Exploring antibody replacements against a ChrR cupin-like protein

The target is a bacterial ChrR Cupin-like domain-containing protein.

Target sequence: MASTRVDYDSMDWTSAVPFYGPAAVQAGRELVQLKILSDRRAEGGGIAWLVKFDPPSGKLIKIVATALSDEHVFNLQGGRATKSGQPAHGSGGYSLNPKGQPHSAMIATETTALVIYTGEPDEVHSMELVEIAPAH

Starting antibody Fv, with heavy (HC) and light (LC) chains each numbered sequentially: VH: EVQLQQSGAELVKPGASVKLSCTASGFTFAIYAMHWVKQRPEQGLEWIGRIRPFLNYIKYDPKFQGKATITADTSSNAAYLQLSSLTSEDTAVYFCARKGYALDYWGQGTLVTVSS VL: DIVLTQSPASLAVSLGQRATISCRASESVYFADENFLHWYQQKPGQPPKLLIYRASNLHSGIPTRFSGSGSRTDFTLTINPVEADDVATYYCQQYLELPVAFGGGTKLEIK

Co-folded model of the target and the binder:
Amino acid sequence: MASTRVDYDSMDWTSAVPFYGPAAVQAGRELVQLKILSDRRAEGGGIAWLVKFDPPSGKLIKIVATALSDEHVFNLQGGRATKSGQPAHGSGGYSLNPKGQPHSAMIATETTALVIYTGEPDEVHSMELVEIAPAH
Amino acid sequence: EVQLQQSGAELVKPGASVKLSCTASGFTFAIYAMHWVKQRPEQGLEWIGRIRPFLNYIKYDPKFQGKATITADTSSNAAYLQLSSLTSEDTAVYFCARKGYALDYWGQGTLVTVSS
Amino acid sequence: DIVLTQSPASLAVSLGQRATISCRASESVYFADENFLHWYQQKPGQPPKLLIYRASNLHSGIPTRFSGSGSRTDFTLTINPVEADDVATYYCQQYLELPVAFGGGTKLEIK
Repeated sequence: MASTRVDYDSMDWTSAVPFYGPAAVQAGRELVQLKILSDRRAEGGGIAWLVKFDPPSGKLIKIVATALSDEHVFNLQGGRATKSGQPAHGSGGYSLNPKGQPHSAMIATETTALVIYTGEPDEVHSMELVEIAPAH
Repeated sequence: EVQLQQSGAELVKPGASVKLSCTASGFTFAIYAMHWVKQRPEQGLEWIGRIRPFLNYIKYDPKFQGKATITADTSSNAAYLQLSSLTSEDTAVYFCARKGYALDYWGQGTLVTVSS
Repeated sequence: DIVLTQSPASLAVSLGQRATISCRASESVYFADENFLHWYQQKPGQPPKLLIYRASNLHSGIPTRFSGSGSRTDFTLTINPVEADDVATYYCQQYLELPVAFGGGTKLEIK
């Protein structure tokens, strides 16, 4: 297979519904969109993409999923949040969700990341808008 | 209206194979995982596996690995279950179901009878 | 693998009374403030029908006399009041981990 080279800054964001399910769009708003950088499914590999989460003001996007392959997440802008909308521990860096493990994220502000799956992307159990909790 | 229409009943001999179909309408087929569930006469529900049609990823319960083959065709909005090397233990009704947050819509079921 | 144990295996309830069906999971199905346990109704000769998702959320079109409760490993489906149309077998199902698991079922009859 030849090397893949893309100029992702010139790519358009596309619907994440095929990967995150129909909850990726709520009340006409794209909560999550993708730029698919590589797709090795036909060769038994995984997928790499840029993801953008776009929560409405005053809300959190809450996602609960199980990793079906190792998921490497390289945060580029924004990041995971606490229930109160503050940056979560480790939100601005790298994370690994190991195959087989359930995990969750809350997103309070526009967030972009590079995501590399070593195989099948997450089984998304739920994706919902929730209220920001009061800070303690 | 969400509908899952399954193929008709099958009467087959031991050792043969059979391929069941589940045709979807009223929703965007490719973006929902499609599940297959077995129910033997007077018995409970057994999960066989599922396919994510757009992604073309398939998972099986280990006890059906090698017995069942799940495929999908997004151009015909159909999922398929193939059963191989049939025995009397394969006599059952086979359901397809769509996954929302749970298995929210089910087909009517297809009876497979394996008899000599 | 997660095993679901339902009790009782069958019960008979008078019209207008309360039916209570139990489901116990061998491992917790709780994660991120949600319980990934679902309830289905299957009438004779029909496919299963989703009643309740994530322990307590009523599926669209299901009457409010169906309700679900419980957390982690212990869950209850309540039918109150029981009507003649409720004669069916009820199944719990976990969908946090693969493989997906169903309970053994509870058959409800009218006495």

Every structure here is computed, and every binding outcome is inferred from those structures rather than measured.

What does HC A30I+L55F+Y57F do to the starting design, our baseline? The mutant is predicted to bind much more weakly. HC F55 keeps the leucine's contacts and adds packing against target R41 and I47, HC F57 lies where the tyrosine did, and HC position 30 has no steady partner. These contacts do not explain the loss.

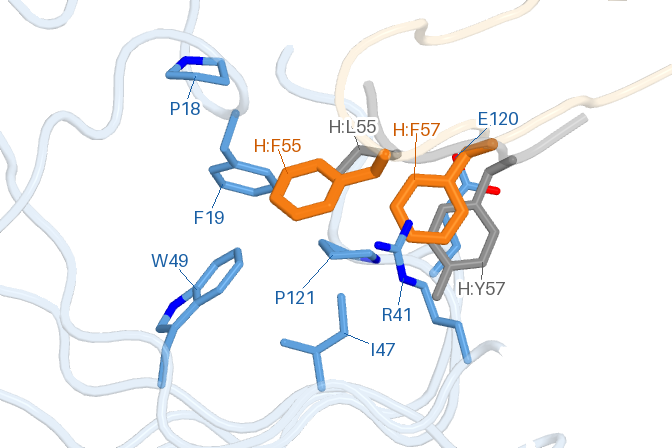
HC Y57F+L55F near target F19, R41, I47 and P121, with old side chains gray, new ones orange and target residues blue. Only one of the repeated predictions is pictured each time, with dashes for its possible hydrogen bonds; the text follows the consensus of the predictions, so the two can differ.

How does HC I31L+K99D with LC F31Y fare? Predicted affinity falls. HC L31 trades target P22 for P18, while LC Y31 keeps its packing and adds a hydrogen bond to the target P102 backbone. HC D99 replaces a positive charge with a negative one beside target E123, so repulsion may contribute.

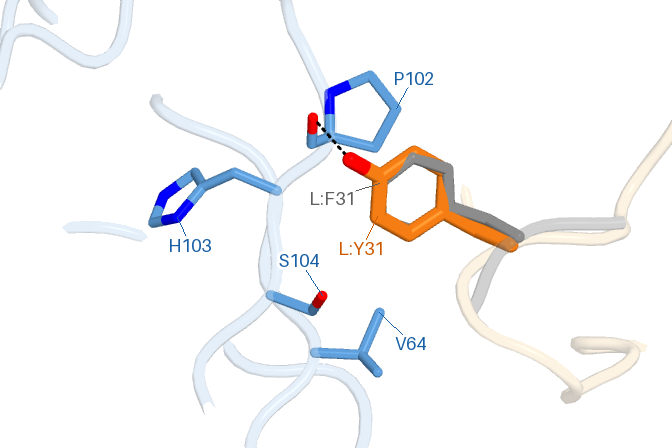
LC F31Y beside target V64, P102, H103 and S104.

What about HC A30I+I31A with LC L98M? This mutant is predicted to bind more tightly and becomes the baseline. HC A31 only grazes target V17, G21 and P22, where isoleucine pressed against V17 and P22. HC I30 now brushes target P18, and LC M98 stays near target E123. Such light contacts leave the gain unexplained.

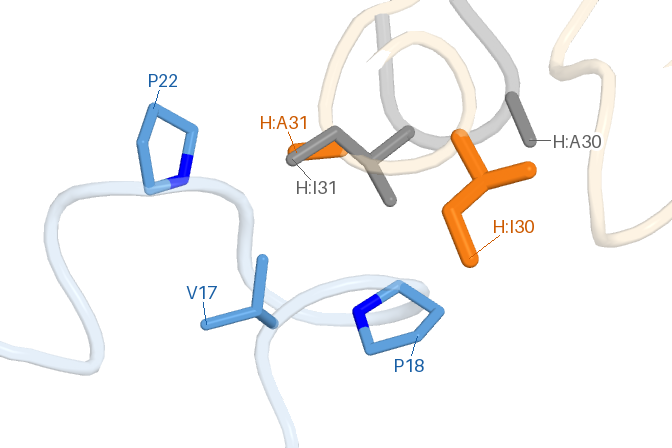
HC I31A+A30I near target V17, P18 and P22.

How does the baseline respond to HC F54L+L55K with LC E34D? Predicted affinity falls sharply. HC L54 loses the ring's contact with target F19, and HC K55 exchanges a backbone hydrogen bond to target R41 for a salt bridge with D39. LC D34 still pairs with target K62. Poorer hydrophobic cover of target F19 is a plausible cause.

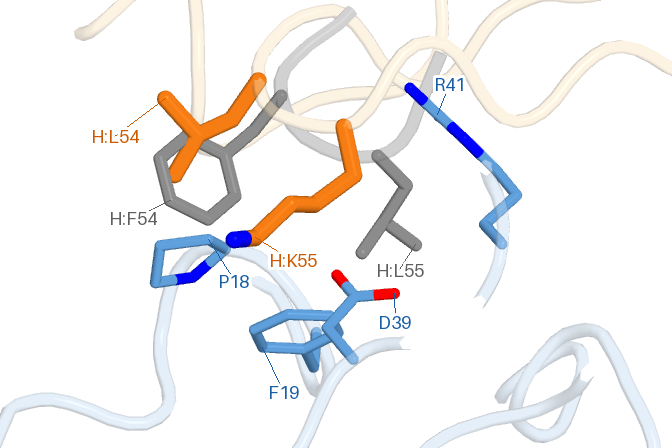
HC L55K+F54L with target P18, F19, D39 and R41.

What comes of HC Y57F+K99Y with LC Y30S? Predicted binding is about unchanged, so the baseline stays. HC F57 shifts from target R41 toward L68, and the other replacements have no steady partners. HC R50 and R52 lose their salt bridges to target E120, which suggests that those pairings are dispensable.

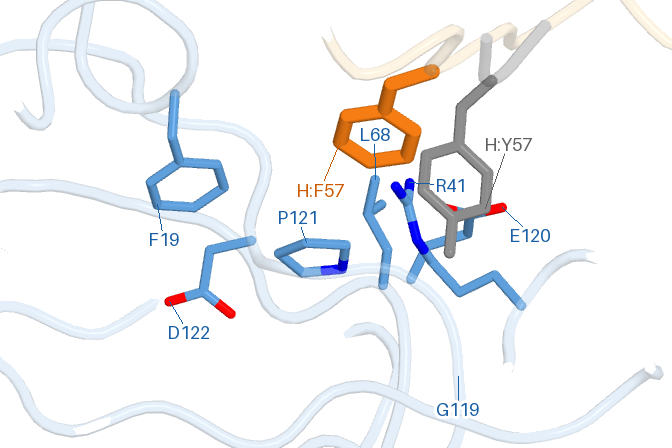
HC Y57F near target R41, L68, E120 and P121.

What happens with HC R52D+L55Y+Y101S? It is predicted to diminish binding greatly, and the complex cannot be modelled reliably. In the baseline, HC R52 donates hydrogen bonds to the target backbone at F19, P121 and D122 and pairs with E120. Aspartate cannot do this and may be repelled by the acidic patch, though its effect is not isolated.

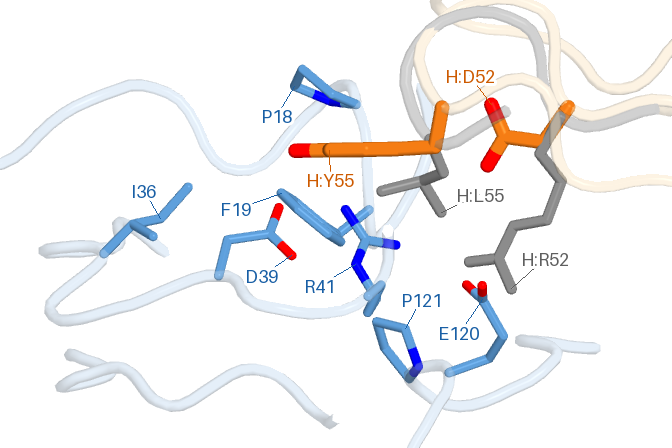
HC L55Y+R52D with target F19, R41, E120 and P121.

Does HC Y32Q+Y101H with LC D33F help or hurt? The mutant is predicted to bind far more weakly. The original residues touch target P22, contact S126 and M127, and form a salt bridge with K83, respectively. With no trustworthy placement of the mutant, we cannot tell which change matters.

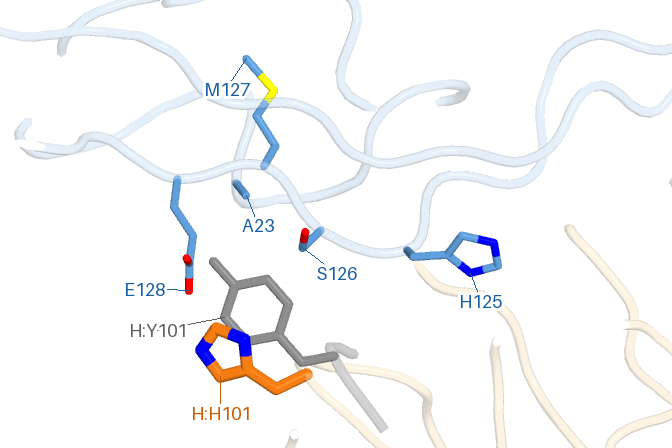
HC Y101H near target S126, M127 and E128.

What is the effect of HC A31T+R52K with LC R54K? Predicted affinity falls steeply. HC T31 rests against target V17, and LC K54 keeps the salt bridge to target E128. HC K52 pairs with target E120 and E123 but loses the hydrogen bonds to the F19 and P121 backbone. Charge alone may not substitute for arginine's broad hydrogen-bonding group.

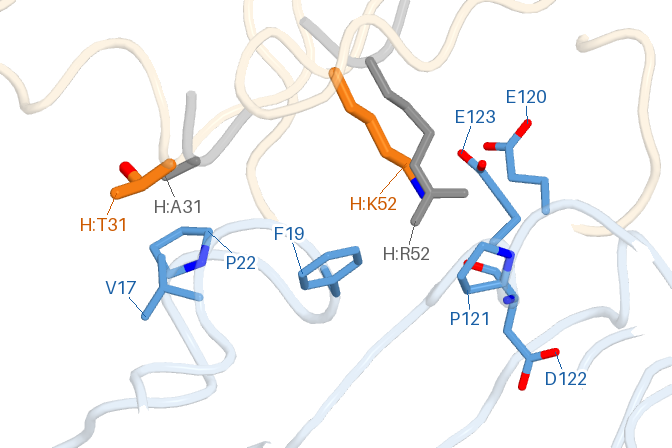
HC R52K+A31T with target V17, F19, E120 and E123.

Where does HC Y57F+Y101N with LC D33G lead? It is predicted to diminish binding. HC F57 trades target E120 for F19, HC N101 lets go of target S126 and M127, and LC G33 cannot pair with target K83. That missing salt bridge, or the flexibility glycine adds to the loop, could contribute.

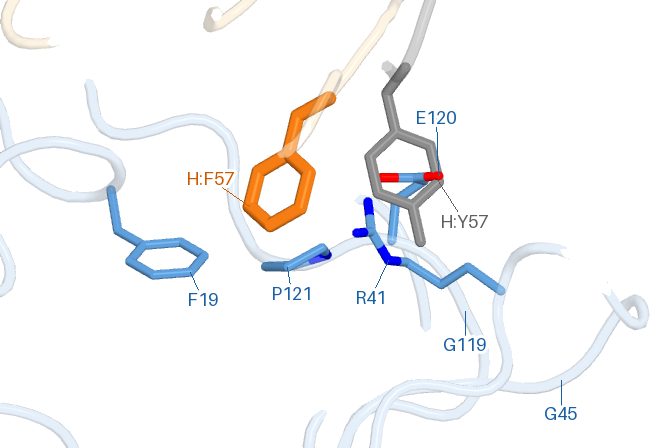
HC Y57F beside target F19, R41, E120 and P121.

How does HC Y57L+Y101F with LC L96N compare? Predicted affinity holds roughly level, and the baseline is kept. HC L57 sits against target F19 and P121, while LC N96 makes only glancing contact. HC F101 still meets target S126 but lacks the hydroxyl to bond with the M127 backbone. Neither tyrosine appears essential, although new packing of HC F54 against target L34 and I36 may compensate.

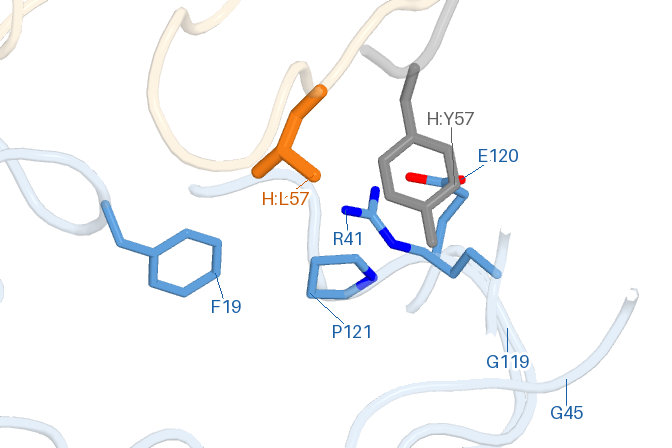
HC Y57L near target F19, R41, E120 and P121.

What should we expect from HC R52Y+Y57H with LC A32Q? This mutant is predicted to bind much more weakly, with no dependable bound structure. It removes the arginine that bonds to the target backbone, puts a more polar ring beside target P121, and enlarges the alanine next to target K62. Any of these could be responsible.

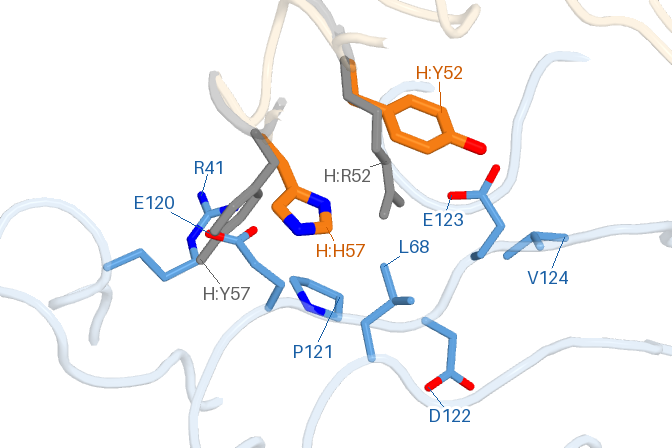
HC Y57H+R52Y with target R41, E120, P121 and D122.

And LC D33A+R54S+Y95E? Predicted affinity falls a long way, and the antibody's placement is uncertain. The replacements remove the salt-bridge partners of target K83 and E128, along with a tyrosine that lies against and hydrogen-bonds to target E123. A glutamate in its place would probably repel that acid.

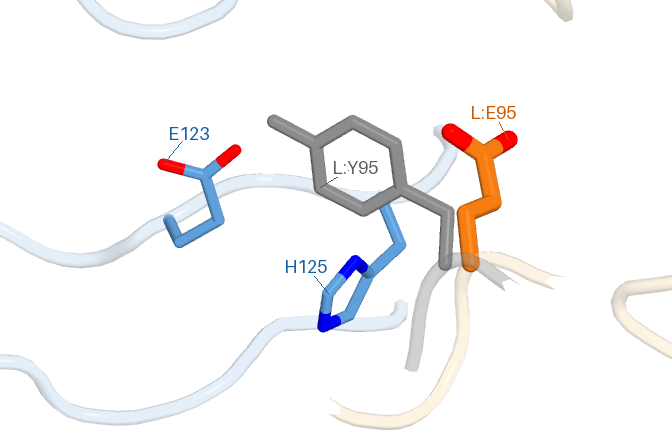
LC Y95E beside target E123 and H125.

What follows from HC Y57N with LC F31R+A32F? The combination is predicted to diminish binding strongly. HC N57 hydrogen-bonds to target E120 but leaves R41 and P121. LC R31 retains only target P102, while LC F32 takes over the surface around target V64 and H103. The relocated ring apparently cannot make up for two polar residues at packing positions.

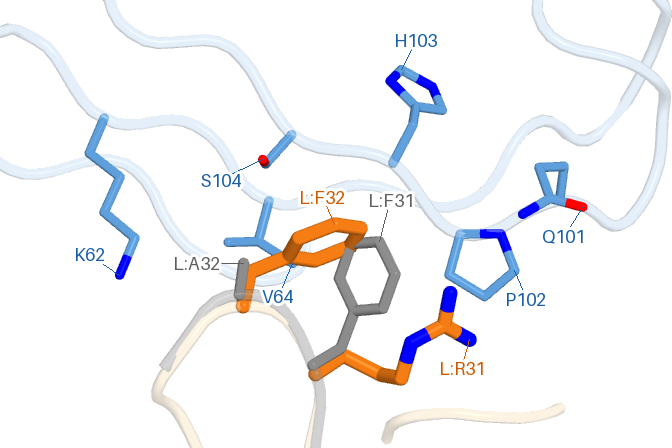
LC A32F+F31R with target K62, V64, P102 and H103.

How does HC K99F with LC A32E+L96D turn out? It is predicted to bind far more weakly, and no reliable complex emerges. In the baseline, LC A32 bonds through its backbone to target K62, while HC K99 and LC L96 skim the area around target H125. Shielding new acids from water could be costly, but there are no mutant contacts to confirm this.

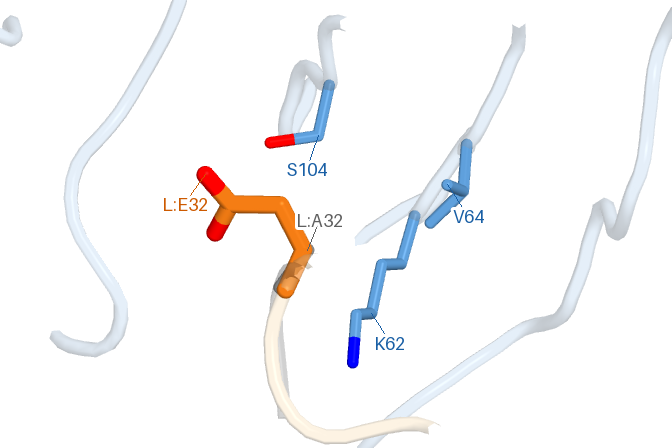
LC A32E, laid onto the baseline's pose, near target K62, V64 and S104.

What does HC Y32F+R52K with LC R54Q bring? Predicted affinity falls. HC F32 keeps its contact with target P22, but LC Q54 gives up the salt bridge to target E128. HC K52 again pairs with the target's acids while missing the backbone of F19 and P121, consistent with a preference for arginine.

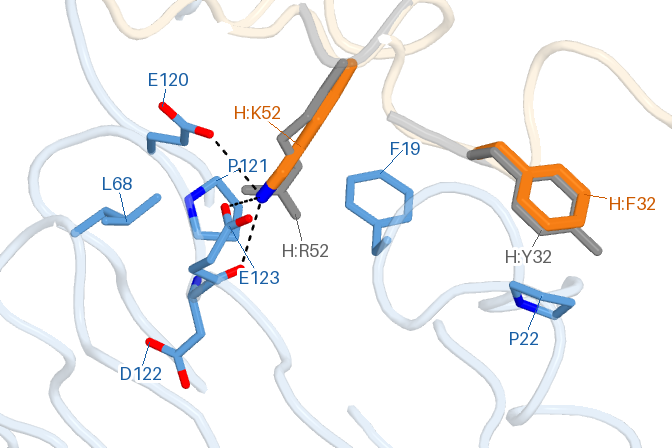
HC R52K+Y32F near target F19, P22, E120 and E123.

Which way does HC K99Y+Y101H with LC F36Y go? The mutant is predicted to bind much more weakly. HC H101 loses hold of target S126 and M127, yet HC Y99 gains a hydrogen bond to the target H125 backbone and LC Y36 gains one to target S126. The contacts offer no clear reason for so large a drop.

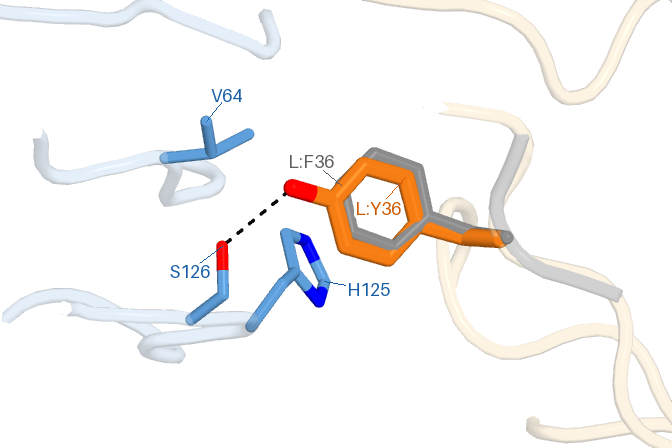
LC F36Y beside target V64, H125 and S126.

What results from HC Y57F+Y101D with LC F36W? It is predicted to boost binding greatly and becomes the baseline. HC F57 leaves target E120, keeps R41 and P121, and reaches the hydrophobic F19, I47 and W49. The larger ring of LC W36 adds target S126 to V64 and H125, while HC D101 has no steady partner. Broader packing is a likely reason, but HC Y57F also appears in mutants that gain nothing, so the credit belongs to the combination.

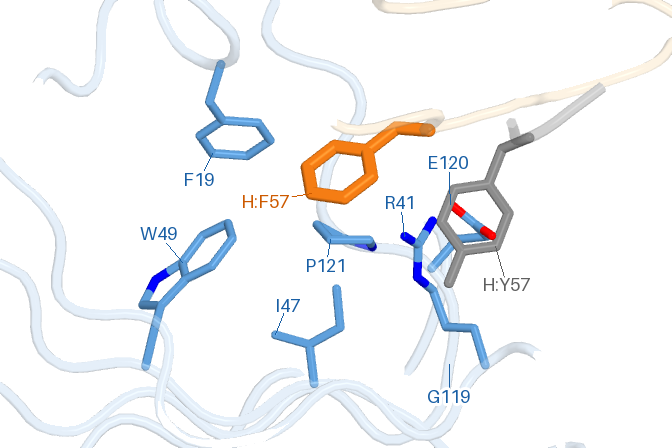
HC Y57F among target F19, R41, I47, W49 and P121.

This mutant is the best design overall. It carries HC A30I+I31A+Y57F+Y101D and LC F36W+L98M, and is predicted to bind far more tightly than the start, with a confidently modelled interface.

Final sequence: VH: EVQLQQSGAELVKPGASVKLSCTASGFTFIAYAMHWVKQRPEQGLEWIGRIRPFLNFIKYDPKFQGKATITADTSSNAAYLQLSSLTSEDTAVYFCARKGDALDYWGQGTLVTVSS VL: DIVLTQSPASLAVSLGQRATISCRASESVYFADENWLHWYQQKPGQPPKLLIYRASNLHSGIPTRFSGSGSRTDFTLTINPVEADDVATYYCQQYLEMPVAFGGGTKLEIK

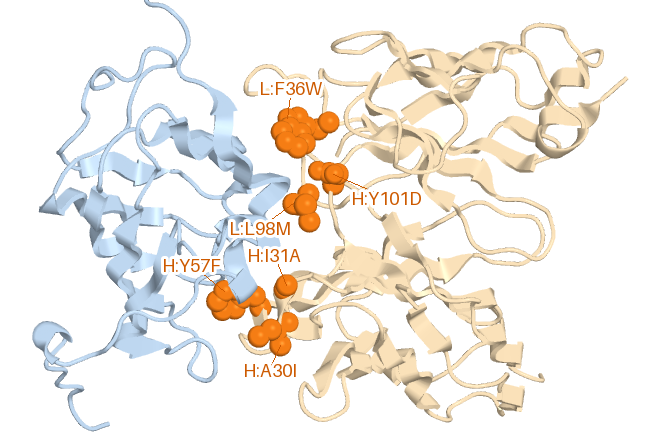
The whole final complex, with the target pale blue, the binder pale orange and side chains that differ from the start as orange spheres.

So what does this target want? The predictions favor hydrophobic side chains at HC 54, 55 and 57, which together cover target P18, F19, I47, W49 and P121. They favor arginine at HC 52, which bonds to the target backbone at P18 and F19 in the best design. On the other chain, they favor aromatic rings at LC 31 and 36 over target V64, P102 and H125, with a small residue at LC 32. The favored polar contacts are HC R50 and LC Y95 with target E123, and LC D33 with target K83. Arginine is also the safer choice at LC 54, although its salt bridge is absent from the final interface.

The predictions argue against replacing HC R52, even with lysine, against acids next to target E123, and against polar or charged side chains at the main packing positions. Salt bridges to target E120 and the contacts of HC Y101 appear expendable. Because every mutant combines several replacements, each of these preferences remains an inference.